The target is the protein-export chaperone SecB from Halomonas.

Target sequence: MSVQLQMSPLQLKELLYKKVLIEAAVDLTEVENYWAPTFDFEGVTLVANIAVGTVKEQQDNPRQFMVEMTVAIPNDPEDSKQAPYTLDIQAQAWIEVAEGIPKDKRREIVEINGASLILGAIRELVLQVTGRSGLGPMLLPTLRFLPQSIEALAGEDP

Starting minibinder: RRRRRPPPSLRDLDGAGPGFSWVQINIVMKLGKNGSILGALVVVYYYDVDDDDDDEDEREREREKRRKKAYKKFKREVKRREEEEEQ

Folding the sequences together gives this model.
Amino acid sequence: MSVQLQMSPLQLKELLYKKVLIEAAVDLTEVENYWAPTFDFEGVTLVANIAVGTVKEQQDNPRQFMVEMTVAIPNDPEDSKQAPYTLDIQAQAWIEVAEGIPKDKRREIVEINGASLILGAIRELVLQVTGRSGLGPMLLPTLRFLPQSIEALAGEDP
Amino acid sequence: RRRRRPPPSLRDLDGAGPGFSWVQINIVMKLGKNGSILGALVVVYYYDVDDDDDDEDEREREREKRRKKAYKKFKREVKRREEEEEQ
Repeated sequence: MSVQLQMSPLQLKELLYKKVLIEAAVDLTEVENYWAPTFDFEGVTLVANIAVGTVKEQQDNPRQFMVEMTVAIPNDPEDSKQAPYTLDIQAQAWIEVAEGIPKDKRREIVEINGASLILGAIRELVLQVTGRSGLGPMLLPTLRFLPQSIEALAGEDP
Repeated sequence: RRRRRPPPSLRDLDGAGPGFSWVQINIVMKLGKNGSILGALVVVYYYDVDDDDDDEDEREREREKRRKKAYKKFKREVKRREEEEEQ
């Protein structure tokens, strides 16, 4: 068994957080029922929005992509399950894709693998902040974005 | 012949950035056990933004509008399914 180290064809060039909201959803007296490390997240609503922008001047050979990602746990009172923390986190990034990736696949790899990179950064941010909070460290699940047939929704939502 | 310029830093985008062709994927889901998802709604939007007419605040409002629309659609679908199960 061997391991090789190579530069990923996907490079995170810059990452900023436009919004970071992390808030205990319940009173700290409820810590025994809402201790995040052992909390059962089944039924919690999670929002993940990804916007991938291709620079129009680069349309012939796109290499740089702007990505905006929102990860939220709204904890609406009417939801069947409430998580220990309410989240609303918005991140913005530049991602560069190597020339060797076929042009028609670059946006897709950013949507899938780029989103996973940013989600990992958000996961660590949430863990660090909640680790200093009274309901304990909350580790967001590892989500895998898969290529799927998604209908284009131009003019969609009548 | 024009020199290509690197894209500006995120810190330097005070309103108008370069023109973009966007794909916006909005995902709302209920988490399950064992790495599963109990239910999900995925809505995809495609749109172009030119840098000559709109300011960045207006473009950001459009993205937020689409996020909220997907979220409301998910909440309606969840409510509809729960009402069907009660009947």

All structures and binding effects here are computed predictions; none has been measured.

Trial 1: What do the binder mutations S21G and E60Q do? S21 pairs its backbone with target T54, and E60 forms a salt bridge with target K18.

Result: Predicted affinity falls sharply, and no reliable complex emerges. Glycine may loosen the binder's first strand, while glutamine gives up the charge pair.

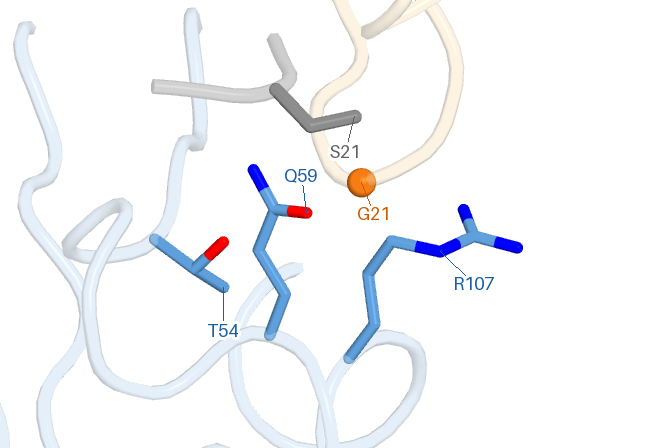
S21G near target T54, Q59 and R107, with the old side chain gray, the new orange and the target blue. The close-ups each come from a single predicted structure, whose polar contacts are dashed; the text follows the consensus of the predictions, so the two can differ.

Trial 2: Back on the starting design, how do S21V and R67K fare? S21 pairs with target T54, while the helix residue R67 rests against target N49.

Result: The pair is computed to be unfavorable. V21 keeps the pairing and touches target K56 and Q59, and K67 adds a hydrogen bond to target T70. Contacts lost elsewhere, with target L46 and I150, may outweigh these gains.

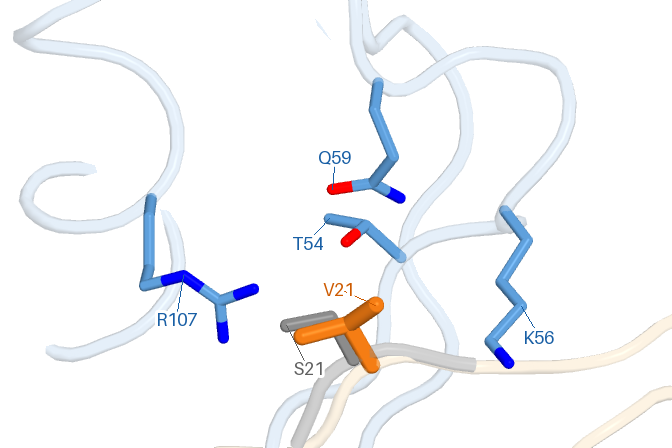
S21V beside target T54, K56 and Q59.

Trial 3: What about P8E with V44P? The backbone of P8 hydrogen-bonds to target W94, and V44, in the binder's second strand, touches target I150.

Result: This is predicted to be severely damaging, leaving no dependable binding pose. Proline lacks a backbone NH and may disrupt the strand, though P8E could also contribute.

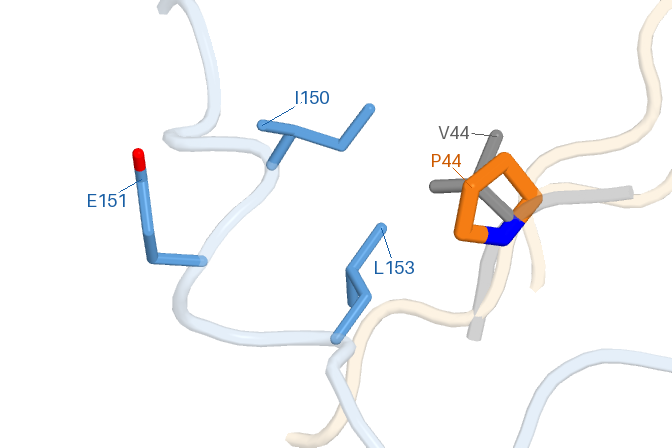
V44P near target I150, E151 and L153.

Trial 4: How do P7V and M29Q affect binding? P7, in a loop, touches target Q64 and W94; M29, in the first strand, nestles against target L46 and L143.

Result: Predicted affinity falls. V7 keeps proline's partners, but Q29 retains only its backbone pairing, suggesting that a polar amide suits these leucines poorly.

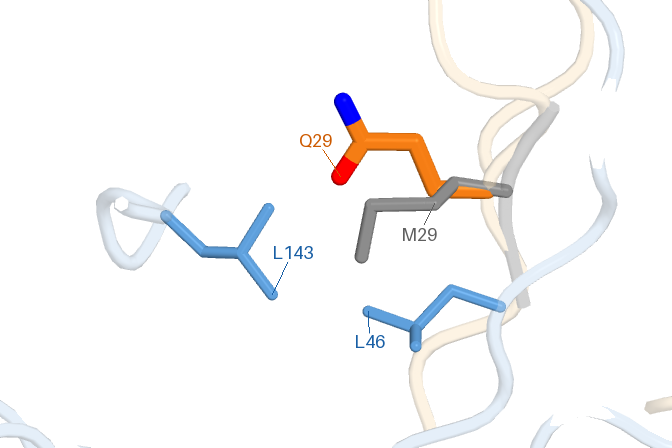
M29Q beside target L46 and L143.

Trial 5: What happens with the loop mutations L10F and L13H? L10 sits among target E14, L16, Q92, A93 and W94, and L13 touches target M66.

Result: They are predicted to diminish binding. F10 loses target Q92, A93 and the backbone bond to E14, while H13 finds no lasting partner. Leucine probably fits these surfaces better.

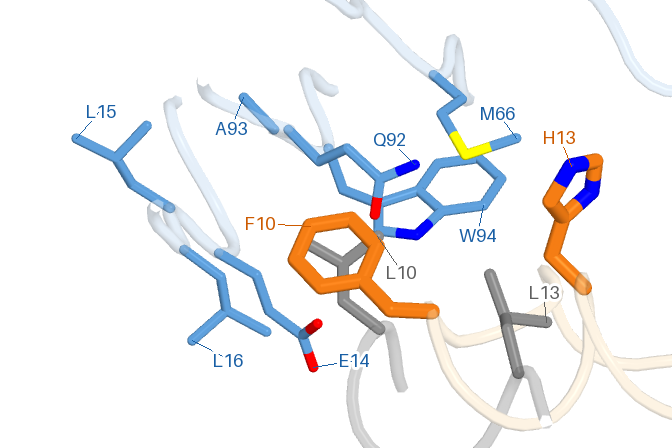
L10F and L13H near target E14, L16, M66 and W94.

Trial 6: And I27Y with V28S, in the first strand? I27 contacts target A48 and F145, and V28 leans on target V47.

Result: Predicted affinity rises sharply, making this the best design so far, and both mutations carry forward. Y27 still meets target A48 and F145, while S28 only grazes target L46 and V47. An aromatic ring may fill the space better, but the contacts do not clearly explain the gain or identify its source.

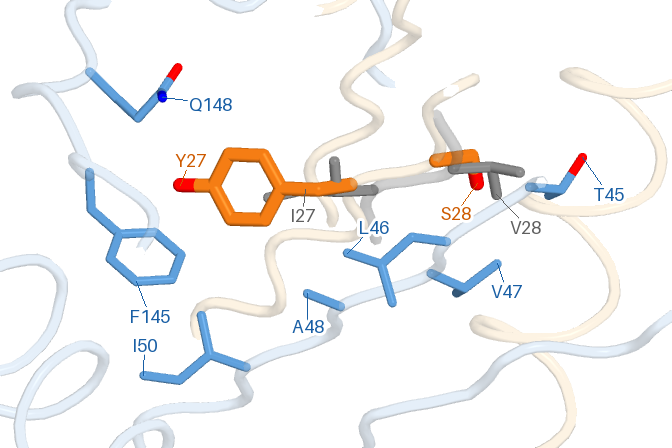
I27Y and V28S near target V47, A48 and F145.

Trial 7: What does adding S21T and G39H do? S21 pairs with target T54; G39, in the second strand, has no stable target contact.

Result: The combination is predicted to be beneficial, and both mutations join the best design so far. T21 adds a hydrogen bond to target Q59, while H39 remains unengaged. Threonine may help by combining serine's hydroxyl with valine's preference for strands, although its effect is not isolated.

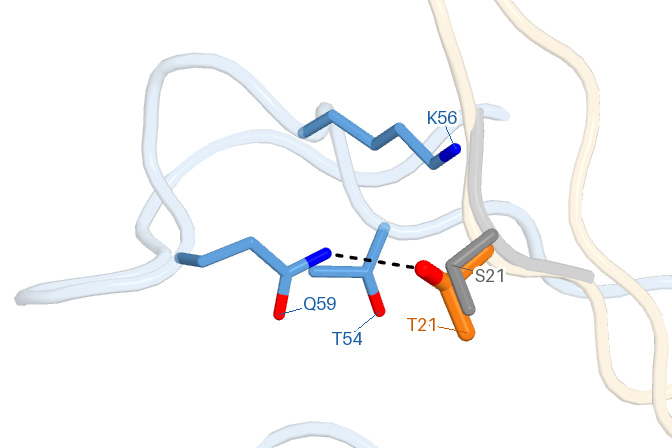
S21T beside target T54, K56 and Q59.

Trial 8: How does this design respond to L31F and R67Y? L31, in the first strand, touches target F41. R67 contacts target N49 and T70 and forms a salt bridge with E68.

Result: The change is computed to be strongly unfavorable. F31 adds packing against target V44, L46 and P141, but Y67 merely brushes target V47. Losing arginine's interactions is a plausible cause.

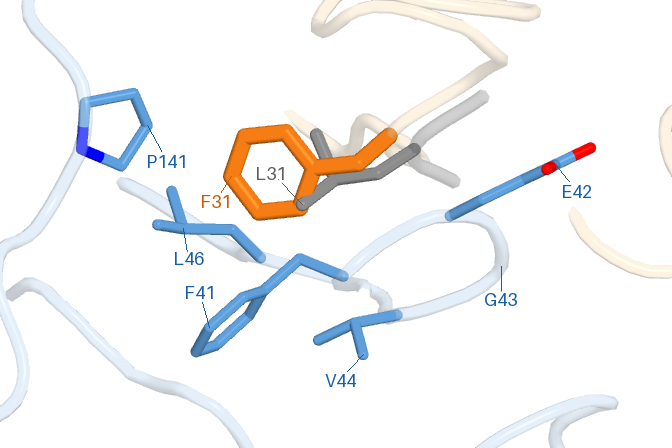
L31F among target F41, V44, L46 and P141.

Trial 9: What follows from V23T and V43K? V23 pairs with target V52 and touches R107, while V43, in the second strand, has no persistent target partner.

Result: Predicted affinity falls. T23 hydrogen-bonds to target R107 and K43 forms a salt bridge with target E156, but binder D48 and D50 lose target K56. The new polar contacts may not repay that loss and the cost of shedding water.

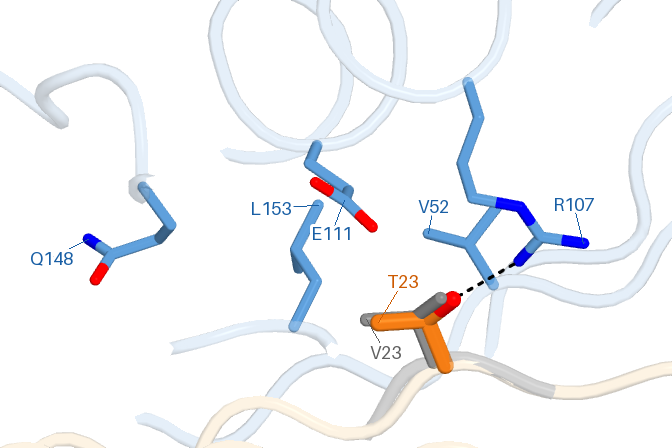
V23T near target V52, R107 and E111.

Trial 10: How about the strand mutations N26I and V44T? N26 lies against target N49, and V44 now touches target Q148.

Result: Together they are predicted to be deleterious. I26 keeps its partner, T44 only skims target A152, and binder R67 loses its salt bridge to target E68. Either of the last two changes might be responsible.

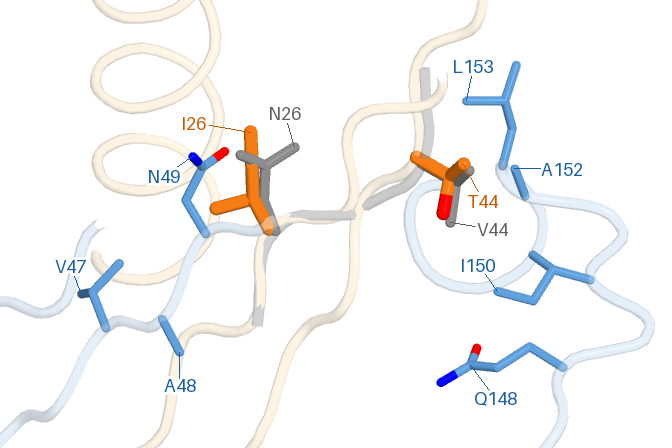
V44T and N26I near target N49, Q148 and A152.

Trial 11: What comes of L10I and L31E? L10 lodges between target L16, W94 and their neighbors, and L31 meets target F41.

Result: Predicted affinity falls steeply, and the binder cannot be placed with confidence. A charge beside a hydrophobic patch may be costly, as may altered branching at binder position 10.

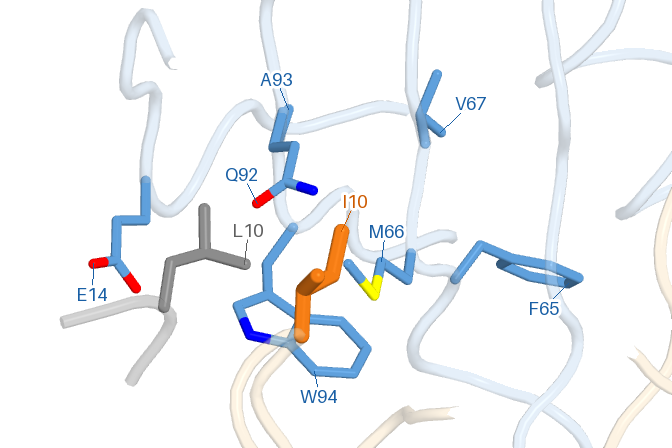
L10I, laid onto the earlier design's pose, near target E14, M66 and W94.

Trial 12: What is the effect of W22V and Y71M? W22 covers target A51, V52, G53 and M66. Y71, on the helix, touches target V47 and P74 and hydrogen-bonds to D76.

Result: The pair is predicted to diminish binding. V22 reaches only target A51, and M71 contacts target T45 and V47 without the hydrogen bond. Reduced surface coverage is the likely reason.

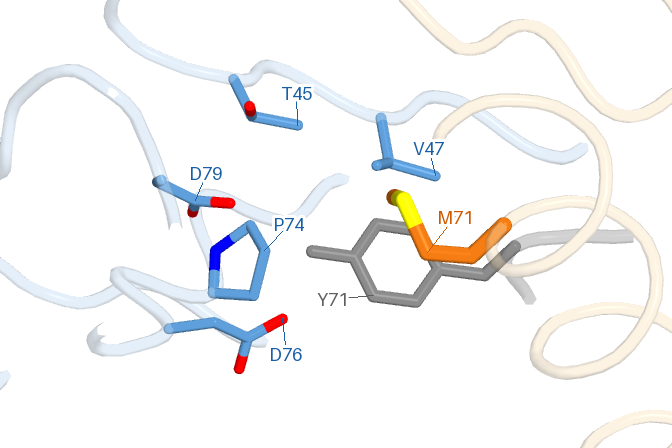
Y71M near target T45, V47, P74 and D76.

Trial 13: Where do Y27F and K75P lead? Y27 sits against target A48 and F145, while K75 forms salt bridges with target D76, E78 and D79.

Result: They are predicted to be highly deleterious, with no trustworthy pose. Proline removes the charge and probably distorts the helix, so the cost of losing tyrosine's hydroxyl remains unknown.

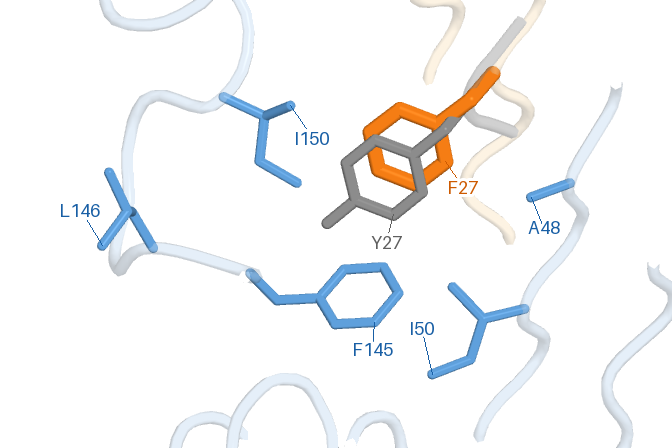
Y27F near target A48, I50 and F145.

Trial 14: How do P7F and R66E play out? P7 touches target Q64 and W94; R66, on the helix, makes no regular target contact.

Result: Predicted affinity falls. F7 trades target Q64 for V55, and E66 stays unengaged. Lost loop rigidity may matter, as may binder R63 now sitting near the like-charged target K18.

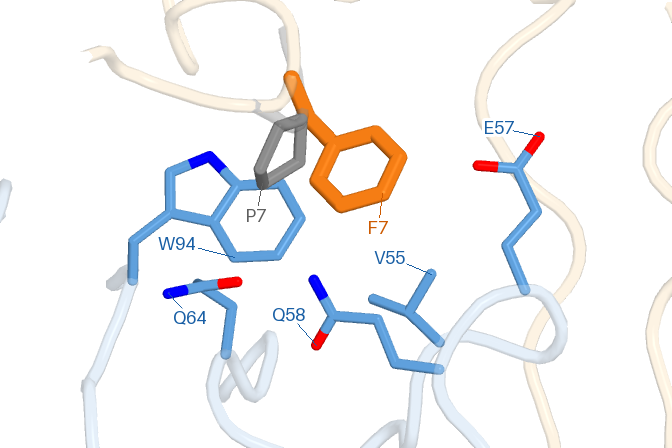
P7F near target V55, Q64 and W94.

Trial 15: What if Y27I accompanies L31F? Y27 rests on target A48 and F145, and L31 on target F41.

Result: This is computed to be unfavorable. I27 keeps its backbone pairing with target A48 but no longer packs against it, while F31 again broadens its contacts. That fits a preference for tyrosine at binder position 27, though F31 may carry its own cost.

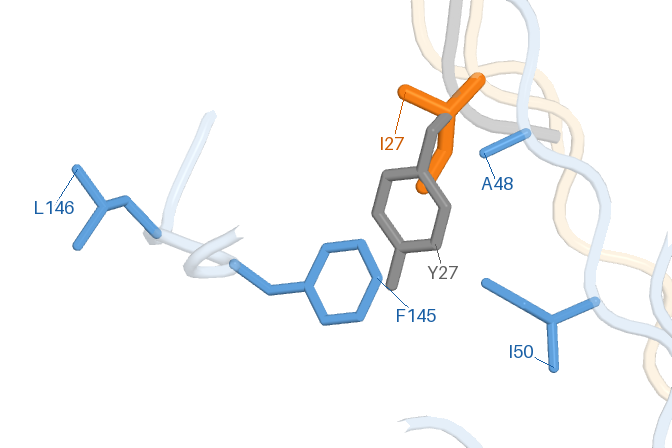
Y27I beside target A48, I50 and F145.

Trial 16: What do I25N and L31R bring? I25, in the first strand, contacts target I50 and E111, and L31 touches target F41.

Result: The mutations are predicted to be damaging. N25 hydrogen-bonds to target E111 but loses its packing, and R31 adds target P141. Both sites probably prefer nonpolar side chains.

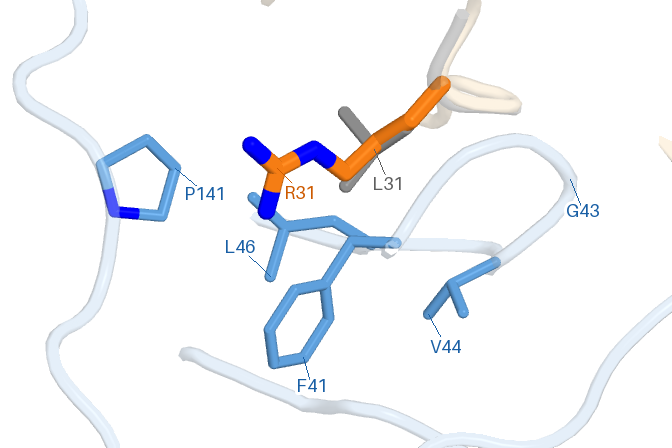
L31R near target F41, V44 and P141.

The best design overall comes from trial 7. It carries S21T, I27Y, V28S and G39H, and its predicted affinity is far above that of the start.

Final sequence: RRRRRPPPSLRDLDGAGPGFTWVQINYSMKLGKNGSILHALVVVYYYDVDDDDDDEDEREREREKRRKKAYKKFKREVKRREEEEEQ

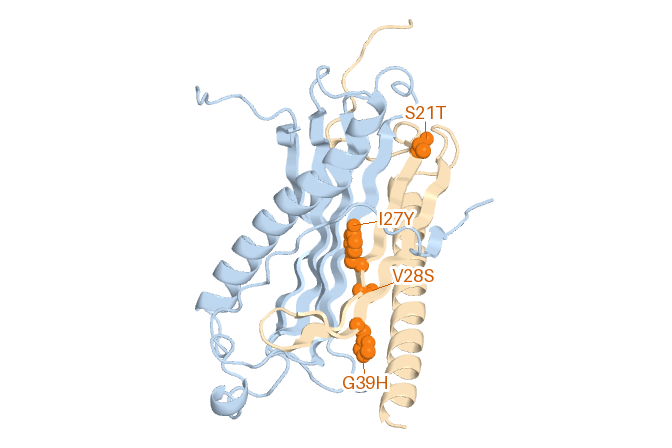
The final complex, with the target pale blue, the binder pale orange and the mutated side chains as orange spheres.

The predictions favor a binder strand that pairs its backbone along target G43 to T54. Because mutations came in pairs, individual preferences remain inferences. Along this binder strand, they point to threonine at 21, large aromatics at 22 and 27, and aliphatic side chains at 23, 25, 29 and 31. In the preceding loop, they favor keeping P7, L10 and L13 against the target surface around M66 and W94. On the binder's helix, they favor Y71 beside target P74 and D76, plus complementary charges: E60 for target K18, R67 for target E68, and K75 for the acidic loop around target E78.

The predictions argue against proline within strands or helices, glycine in the pairing strand, and polar groups in place of hydrophobic packing. A new hydrogen bond or salt bridge does not guarantee a predicted gain, especially when existing contacts are lost along the way.